Designing a minibinder against an Asp23/Gls24 family protein

A lone tyrosine sits in a proline-rich loop of the target, an Asp23/Gls24 family envelope stress response protein from Streptosporangiaceae. The binding site also takes in a helix, a strand and the loop that follows that strand.

Target sequence: MSAQVGGATTVSGRAFVKIAERVAAEDERLAGTPRVTAELAGGAAVVHVDLEVRYPAPVPSVAGDLRERLRHRVSRLTGVPVVNVDIDVVRLVPVGGDSR

Starting minibinder, 79 residues: SEEYKKLKEEKLKEFEELSEELKKRKNAKIVVTIFDGGDTFRVIFTKENPEKPGLTPEAIMDAVFSPPGLEIIIELEEN

The binder's second strand pairs with target I87 and V89 through backbone hydrogen bonds. Each variant is made from the best design so far, called the parent, and compared with it. However plausible they seem, all structures and binding effects here are computed, not measured.

Binder L70, in a loop, rests against target P60. What does L70→F do?

Result: Computed binding is essentially unchanged, and the parent stays. F70 finds no lasting partner, while binder V64 meets target V59, perhaps offsetting the loss.

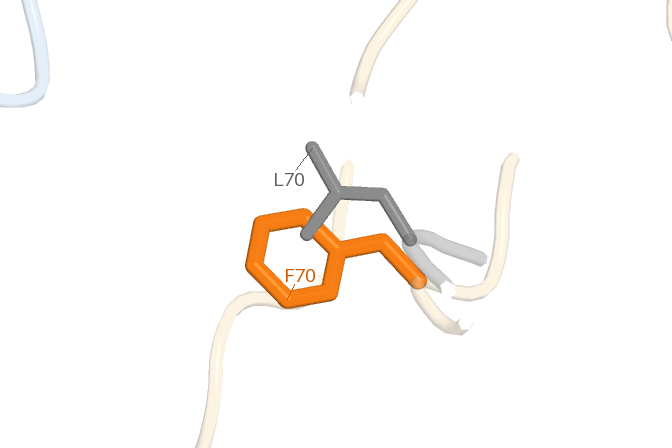
L70→F, with the old side chain gray and the new one orange; target residues, blue in close-ups, are too distant to appear here. These views use one predicted model apiece and draw its polar contacts as dashes; some don't hold up in repeat predictions, and the text doesn't count them.

Binder K52, in the second helix, holds its positive charge near target R91. How does K52→E fare?

Result: The variant is superior by the score and becomes the parent. E52 forms a salt bridge with target R91 and touches target P94. Turning repulsion into attraction is the likely reason.

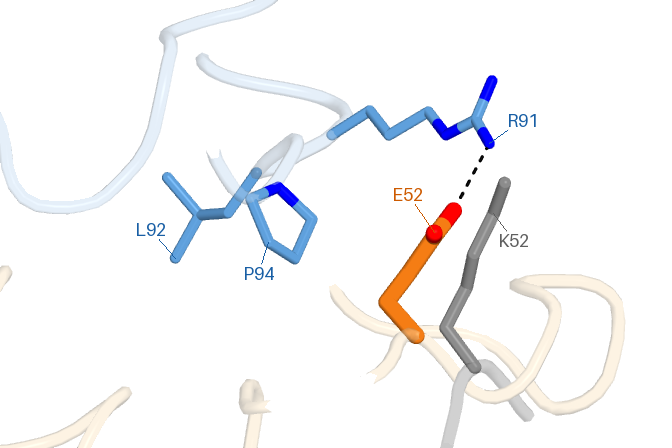
K52→E beside target R91, L92 and P94.

Binder I34, in the first strand, grazes target V59 and P60, while binder loop residue L55 lies against target Y55, L92 and P94. What follows from I34→Q with L55→H?

Result: Computed binding goes down sharply, and neither mutation is kept. Q34 only brushes target P60. H55 touches target L92 and hydrogen-bonds to its backbone but leaves the other two partners, and binder F45 loses target L92. Reduced hydrophobic packing may be responsible, though either mutation could contribute.

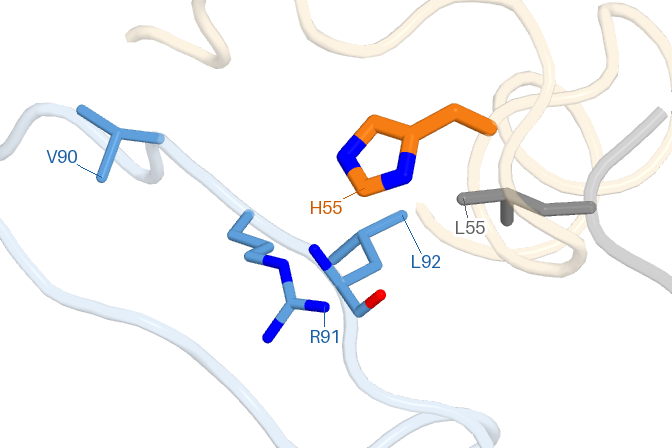
L55→H with target V90, R91 and L92.

Binder F41, on the pairing strand, sits among target V59, P60, A63 and I87, and binder loop residue P67 skims target P60. What about F41→W with P67→I?

Result: This pair is far inferior by the score and is dropped. W41 keeps the same neighbours and I67 settles against target P60, but the backbone hydrogen bond between binder A63 and target V59 disappears. The bulky indole may push the chains apart, or removing proline may loosen the loop.

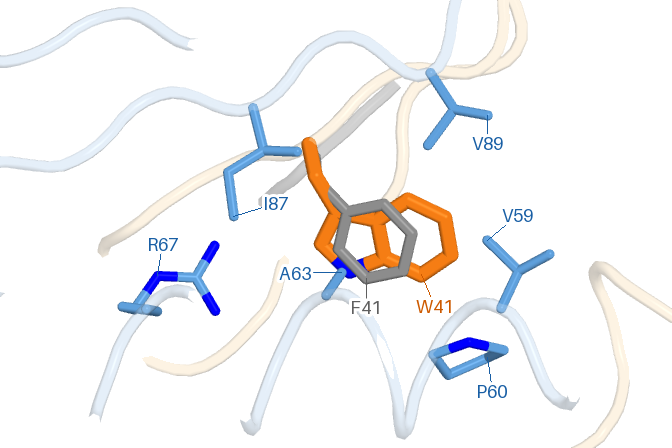
F41→W among target V59, P60, A63 and I87.

Binder P50, in the second helix, makes only faint contact with target R91. How does P50→L compare?

Result: Computed binding goes up, and L50 is carried forward. The leucine has no consistent target partner, and binder L55 loses target Y55, so the contacts do not explain the gain.

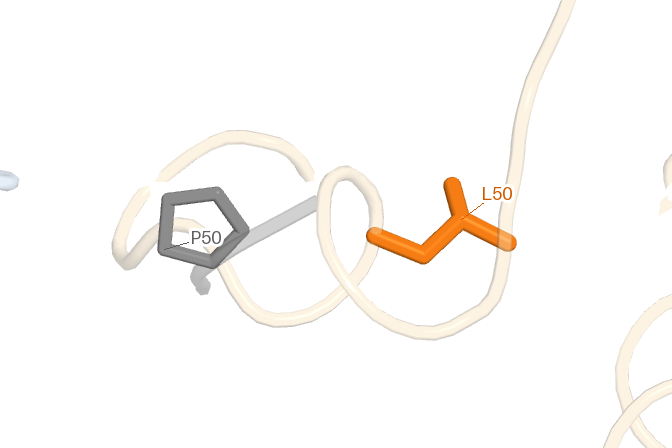
P50→L, with no target residue near enough to draw.

Binder E52 pairs with target R91 and touches target P94. What happens with E52→F?

Result: Down goes computed binding, by a large margin, so E52 stays. F52 still touches target P94 but cannot form the salt bridge, probably the main cost. Binder T40 and N49 also lose hydrogen bonds, and new salt bridges elsewhere do not compensate.

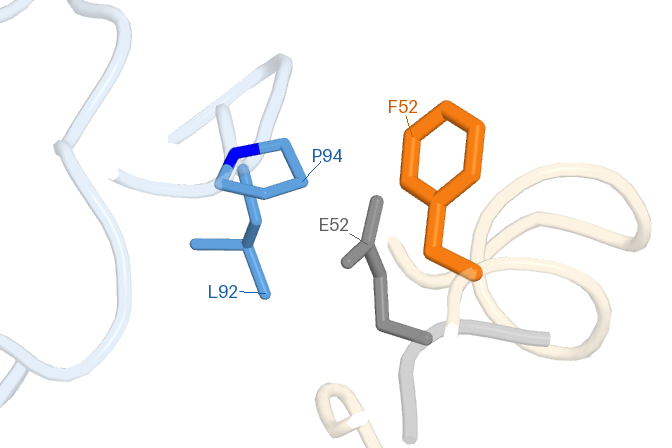
E52→F near target L92 and P94.

Binder T40, on the pairing strand, hydrogen-bonds through its backbone to target R67. What if T40→I is combined with E52→H, at the position facing target R91 and P94?

Result: The variant is inferior by the score, and the parent stands. I40 makes a backbone hydrogen bond with target I87, while H52 retains target P94 without the salt bridge. A mostly neutral histidine is probably a poor partner for arginine, although its effect is not isolated.

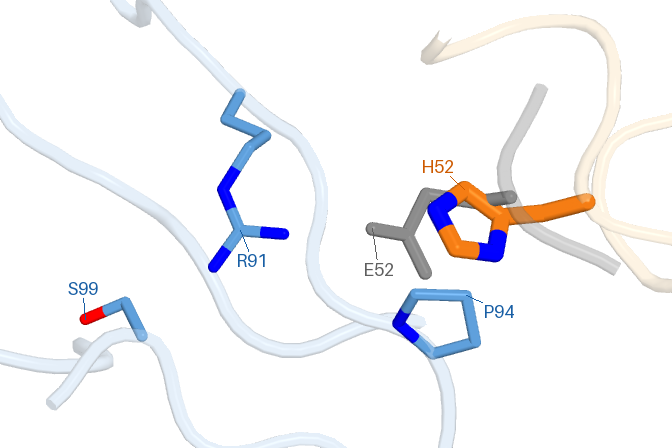
E52→H with target R91, P94 and S99.

Binder F41 contacts target V59, P60, A63 and I87. The binder's own A63, in the third helix, touches target Y55 and shares a backbone hydrogen bond with target V59. How do F41→L and A63→L fare together?

Result: Computed binding goes up, and both leucines join the parent. L41 gives up only target P60, and L63 adds target P56 to the alanine's contacts. Binder G38 and D39 gain hydrogen bonds to target N84, and D39 a salt bridge to target R71. A better-seated strand or fuller packing against the tyrosine loop could explain the gain.

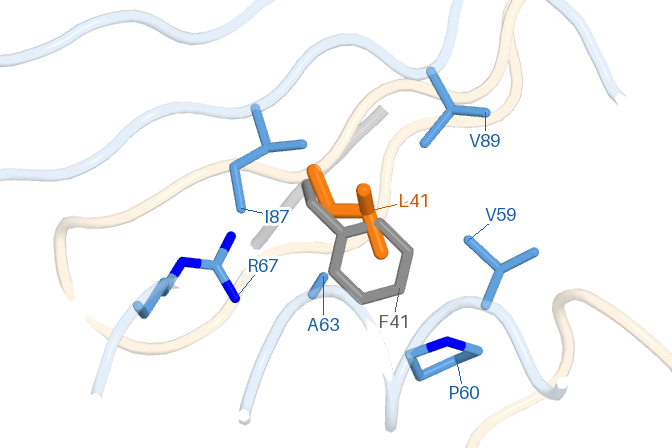
F41→L among target V59, P60, A63 and I87.

Binder L63 now lies against target Y55 and P56, its backbone bonded to target V59. What is the effect of L63→Y?

Result: By the score, tyrosine is far inferior, and leucine remains. Y63 additionally reaches target A57 but loses the backbone hydrogen bond. The ring may be too large to let the backbones meet.

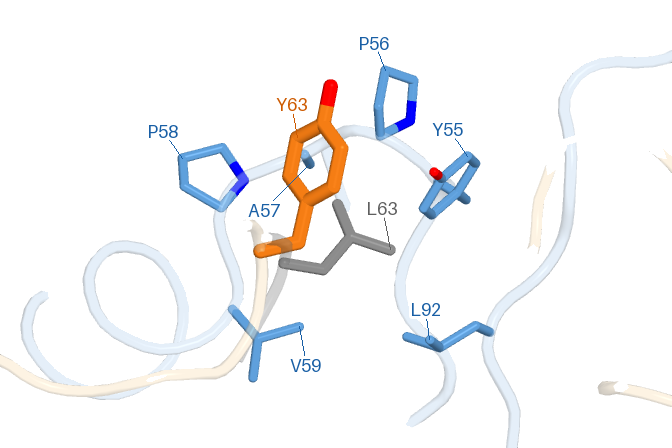
L63→Y beside target Y55, P56, A57 and V59.

Binder D39, on the pairing strand, forms salt bridges with target R67 and R71 and hydrogen bonds with target N84 and V85. Binder L41 touches target V59, A63 and I87. What do D39→S and L41→F bring?

Result: Computed binding goes down, so the parent is unchanged. F41 regains target P60, but S39 merely rests against target R67, and binder G38 and T40 lose hydrogen bonds. Losing this polar network is a plausible cause, though the phenylalanine may share the blame.

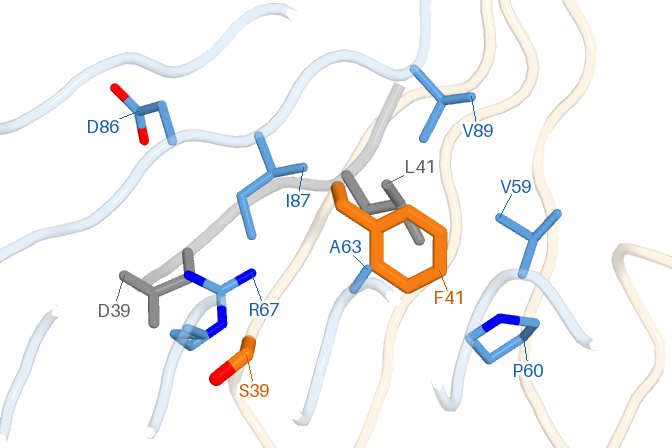
D39→S and L41→F with target V59, P60, A63, R67, D86 and I87.

Binder I44 lies against target D88 and V90 and pairs its backbone with target V89. How does I44→E fare alongside L41→V, at the position touching target V59, A63 and I87?

Result: The combination is inferior by the score and is set aside. The shorter V41 no longer reaches target V59, and E44 keeps the old contacts but puts a negative charge beside target D88. Either looser packing or repulsion could account for the decline.

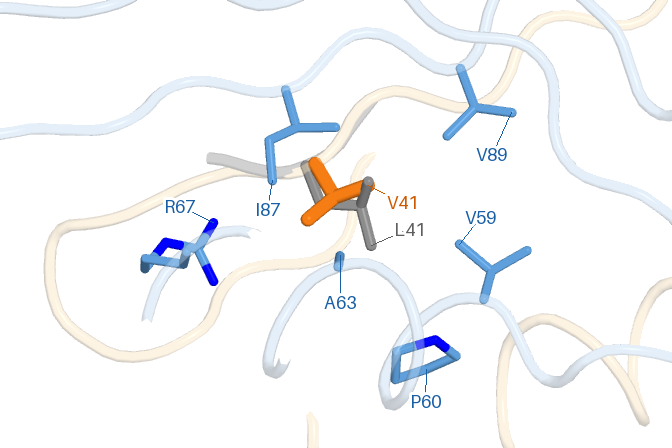
L41→V among target V59, A63 and I87.

Binder D39 pairs with target R67 and R71, and binder E52 with target R91. What comes of D39→K with E52→Y?

Result: Computed binding goes down steeply, and both acids are retained. K39 only leans on target R67, and Y52 on target P94. The salt bridges vanish at both positions, along with hydrogen bonds around binder position 39, suggesting that these arginines favor negative partners.

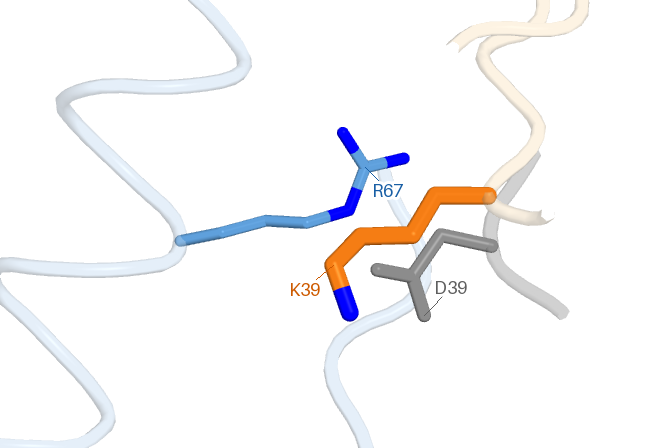
D39→K next to target R67.

What if E52→M alone replaces the binder's salt-bridge partner for target R91?

Result: Methionine is inferior by the score and is not adopted. It spreads over target Y55, L92 and P94, but the wider nonpolar contact apparently cannot replace the charge pair.

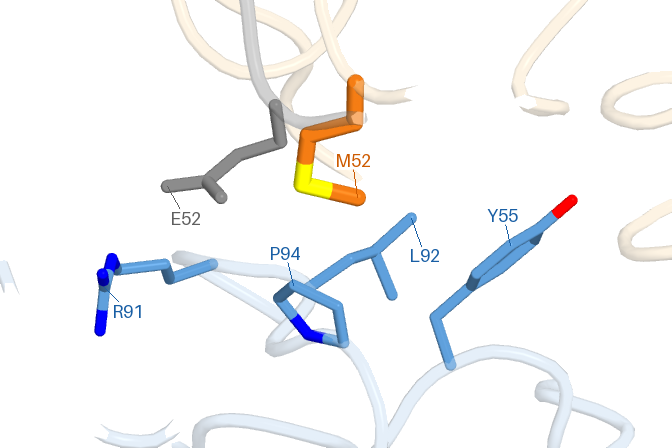
E52→M with target Y55, R91, L92 and P94.

Binder I34 scarcely reaches target P60. Where does I34→M leave the design?

Result: Computed binding holds about level, and I34 stays. Methionine makes the same marginal contact, so this hydrophobic exchange probably matters little to the interface.

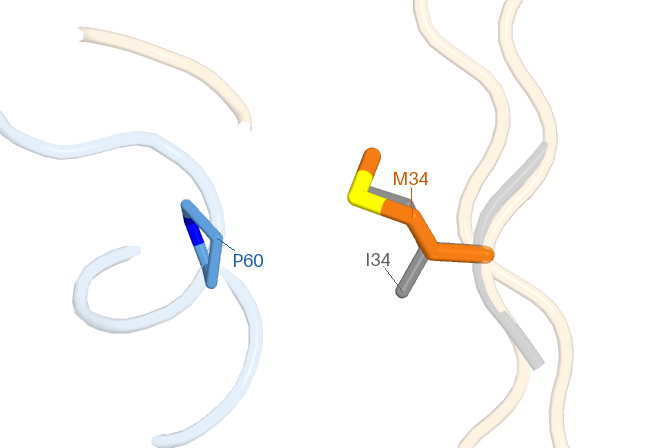
I34→M near target P60.

Binder P53, in the second helix, hydrogen-bonds through its backbone to target Y55, and binder loop residue S66 touches target P60. What do P53→L and S66→P do?

Result: The variant is superior by the score and becomes the parent. L53 trades the hydrogen bond for packing against target L92 and P94, while P66 only grazes target P60. Binder N49 gains contact with target R91 and a hydrogen bond to the backbone of target L92. Better coverage of that target loop may help, as may a stiffer binder loop; the two cannot be separated.

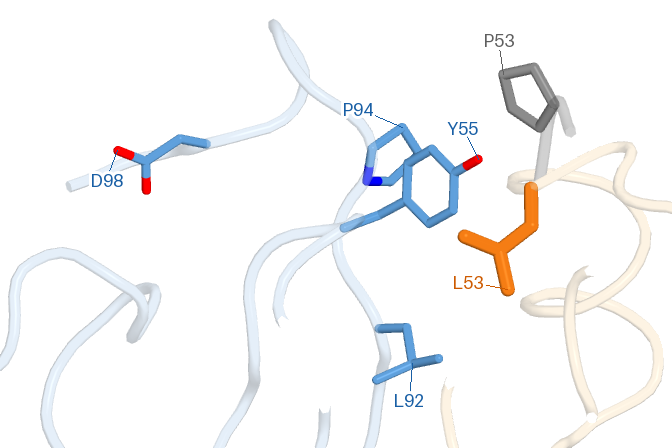
P53→L with target Y55, L92 and P94.

Binder F45, on the pairing strand, rests on target L92. How does F45→I compare?

Result: The score shows a near tie, and F45 is kept. I45 has no persistent target contact, but binder V43 now meets target L92, possibly making up for it.

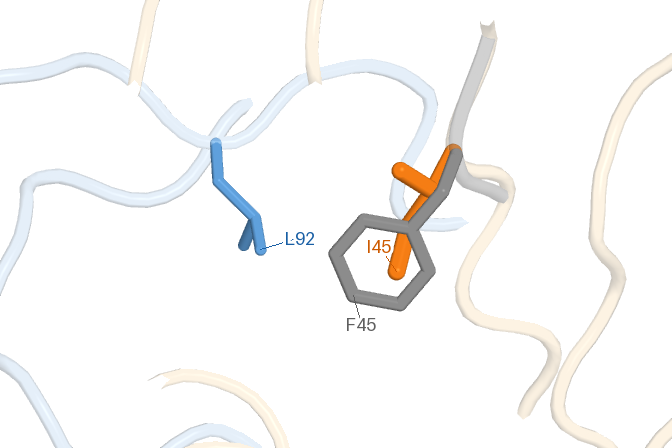
F45→I beside target L92.

The best design overall carries F41→L, P50→L, K52→E, P53→L, A63→L and S66→P. It is far superior to the start by the score, and its interface is predicted with confidence.

Final sequence: SEEYKKLKEEKLKEFEELSEELKKRKNAKIVVTIFDGGDTLRVIFTKENLEELGLTPEAIMDLVFPPPGLEIIIELEEN

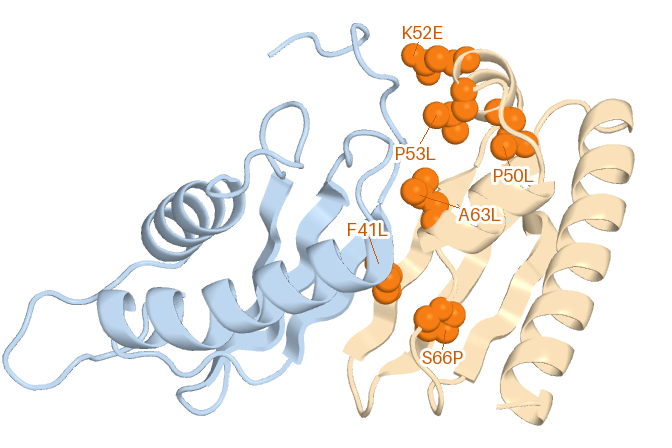
The final complex, with the target pale blue, the binder pale orange and side chains that differ from the start as orange spheres.

The predictions favor a binder strand paired with target I87 and V89, with acids facing the target's arginines: binder E52 for target R91, and binder D39 for target R67 and R71. The evidence is firmest for E52, which single mutations test directly. Along the strand, binder R42 pairs with target D88, though it is never varied, and a nonpolar binder I44 avoids placing a like charge there.

Elsewhere the predictions favor moderate hydrophobic bulk: leucine at binder position 41 for target V59, A63 and I87, at positions 55 and 63 for the target's Y55 loop, and at position 53 for target L92 and P94. These preferences rest mostly on paired mutations, while binder L50 helps for reasons the contacts leave open. The predictions disfavor giving up either acid, even for extra packing, and large rings such as binder W41 or Y63, both of which accompany loss of the backbone hydrogen bond to target V59.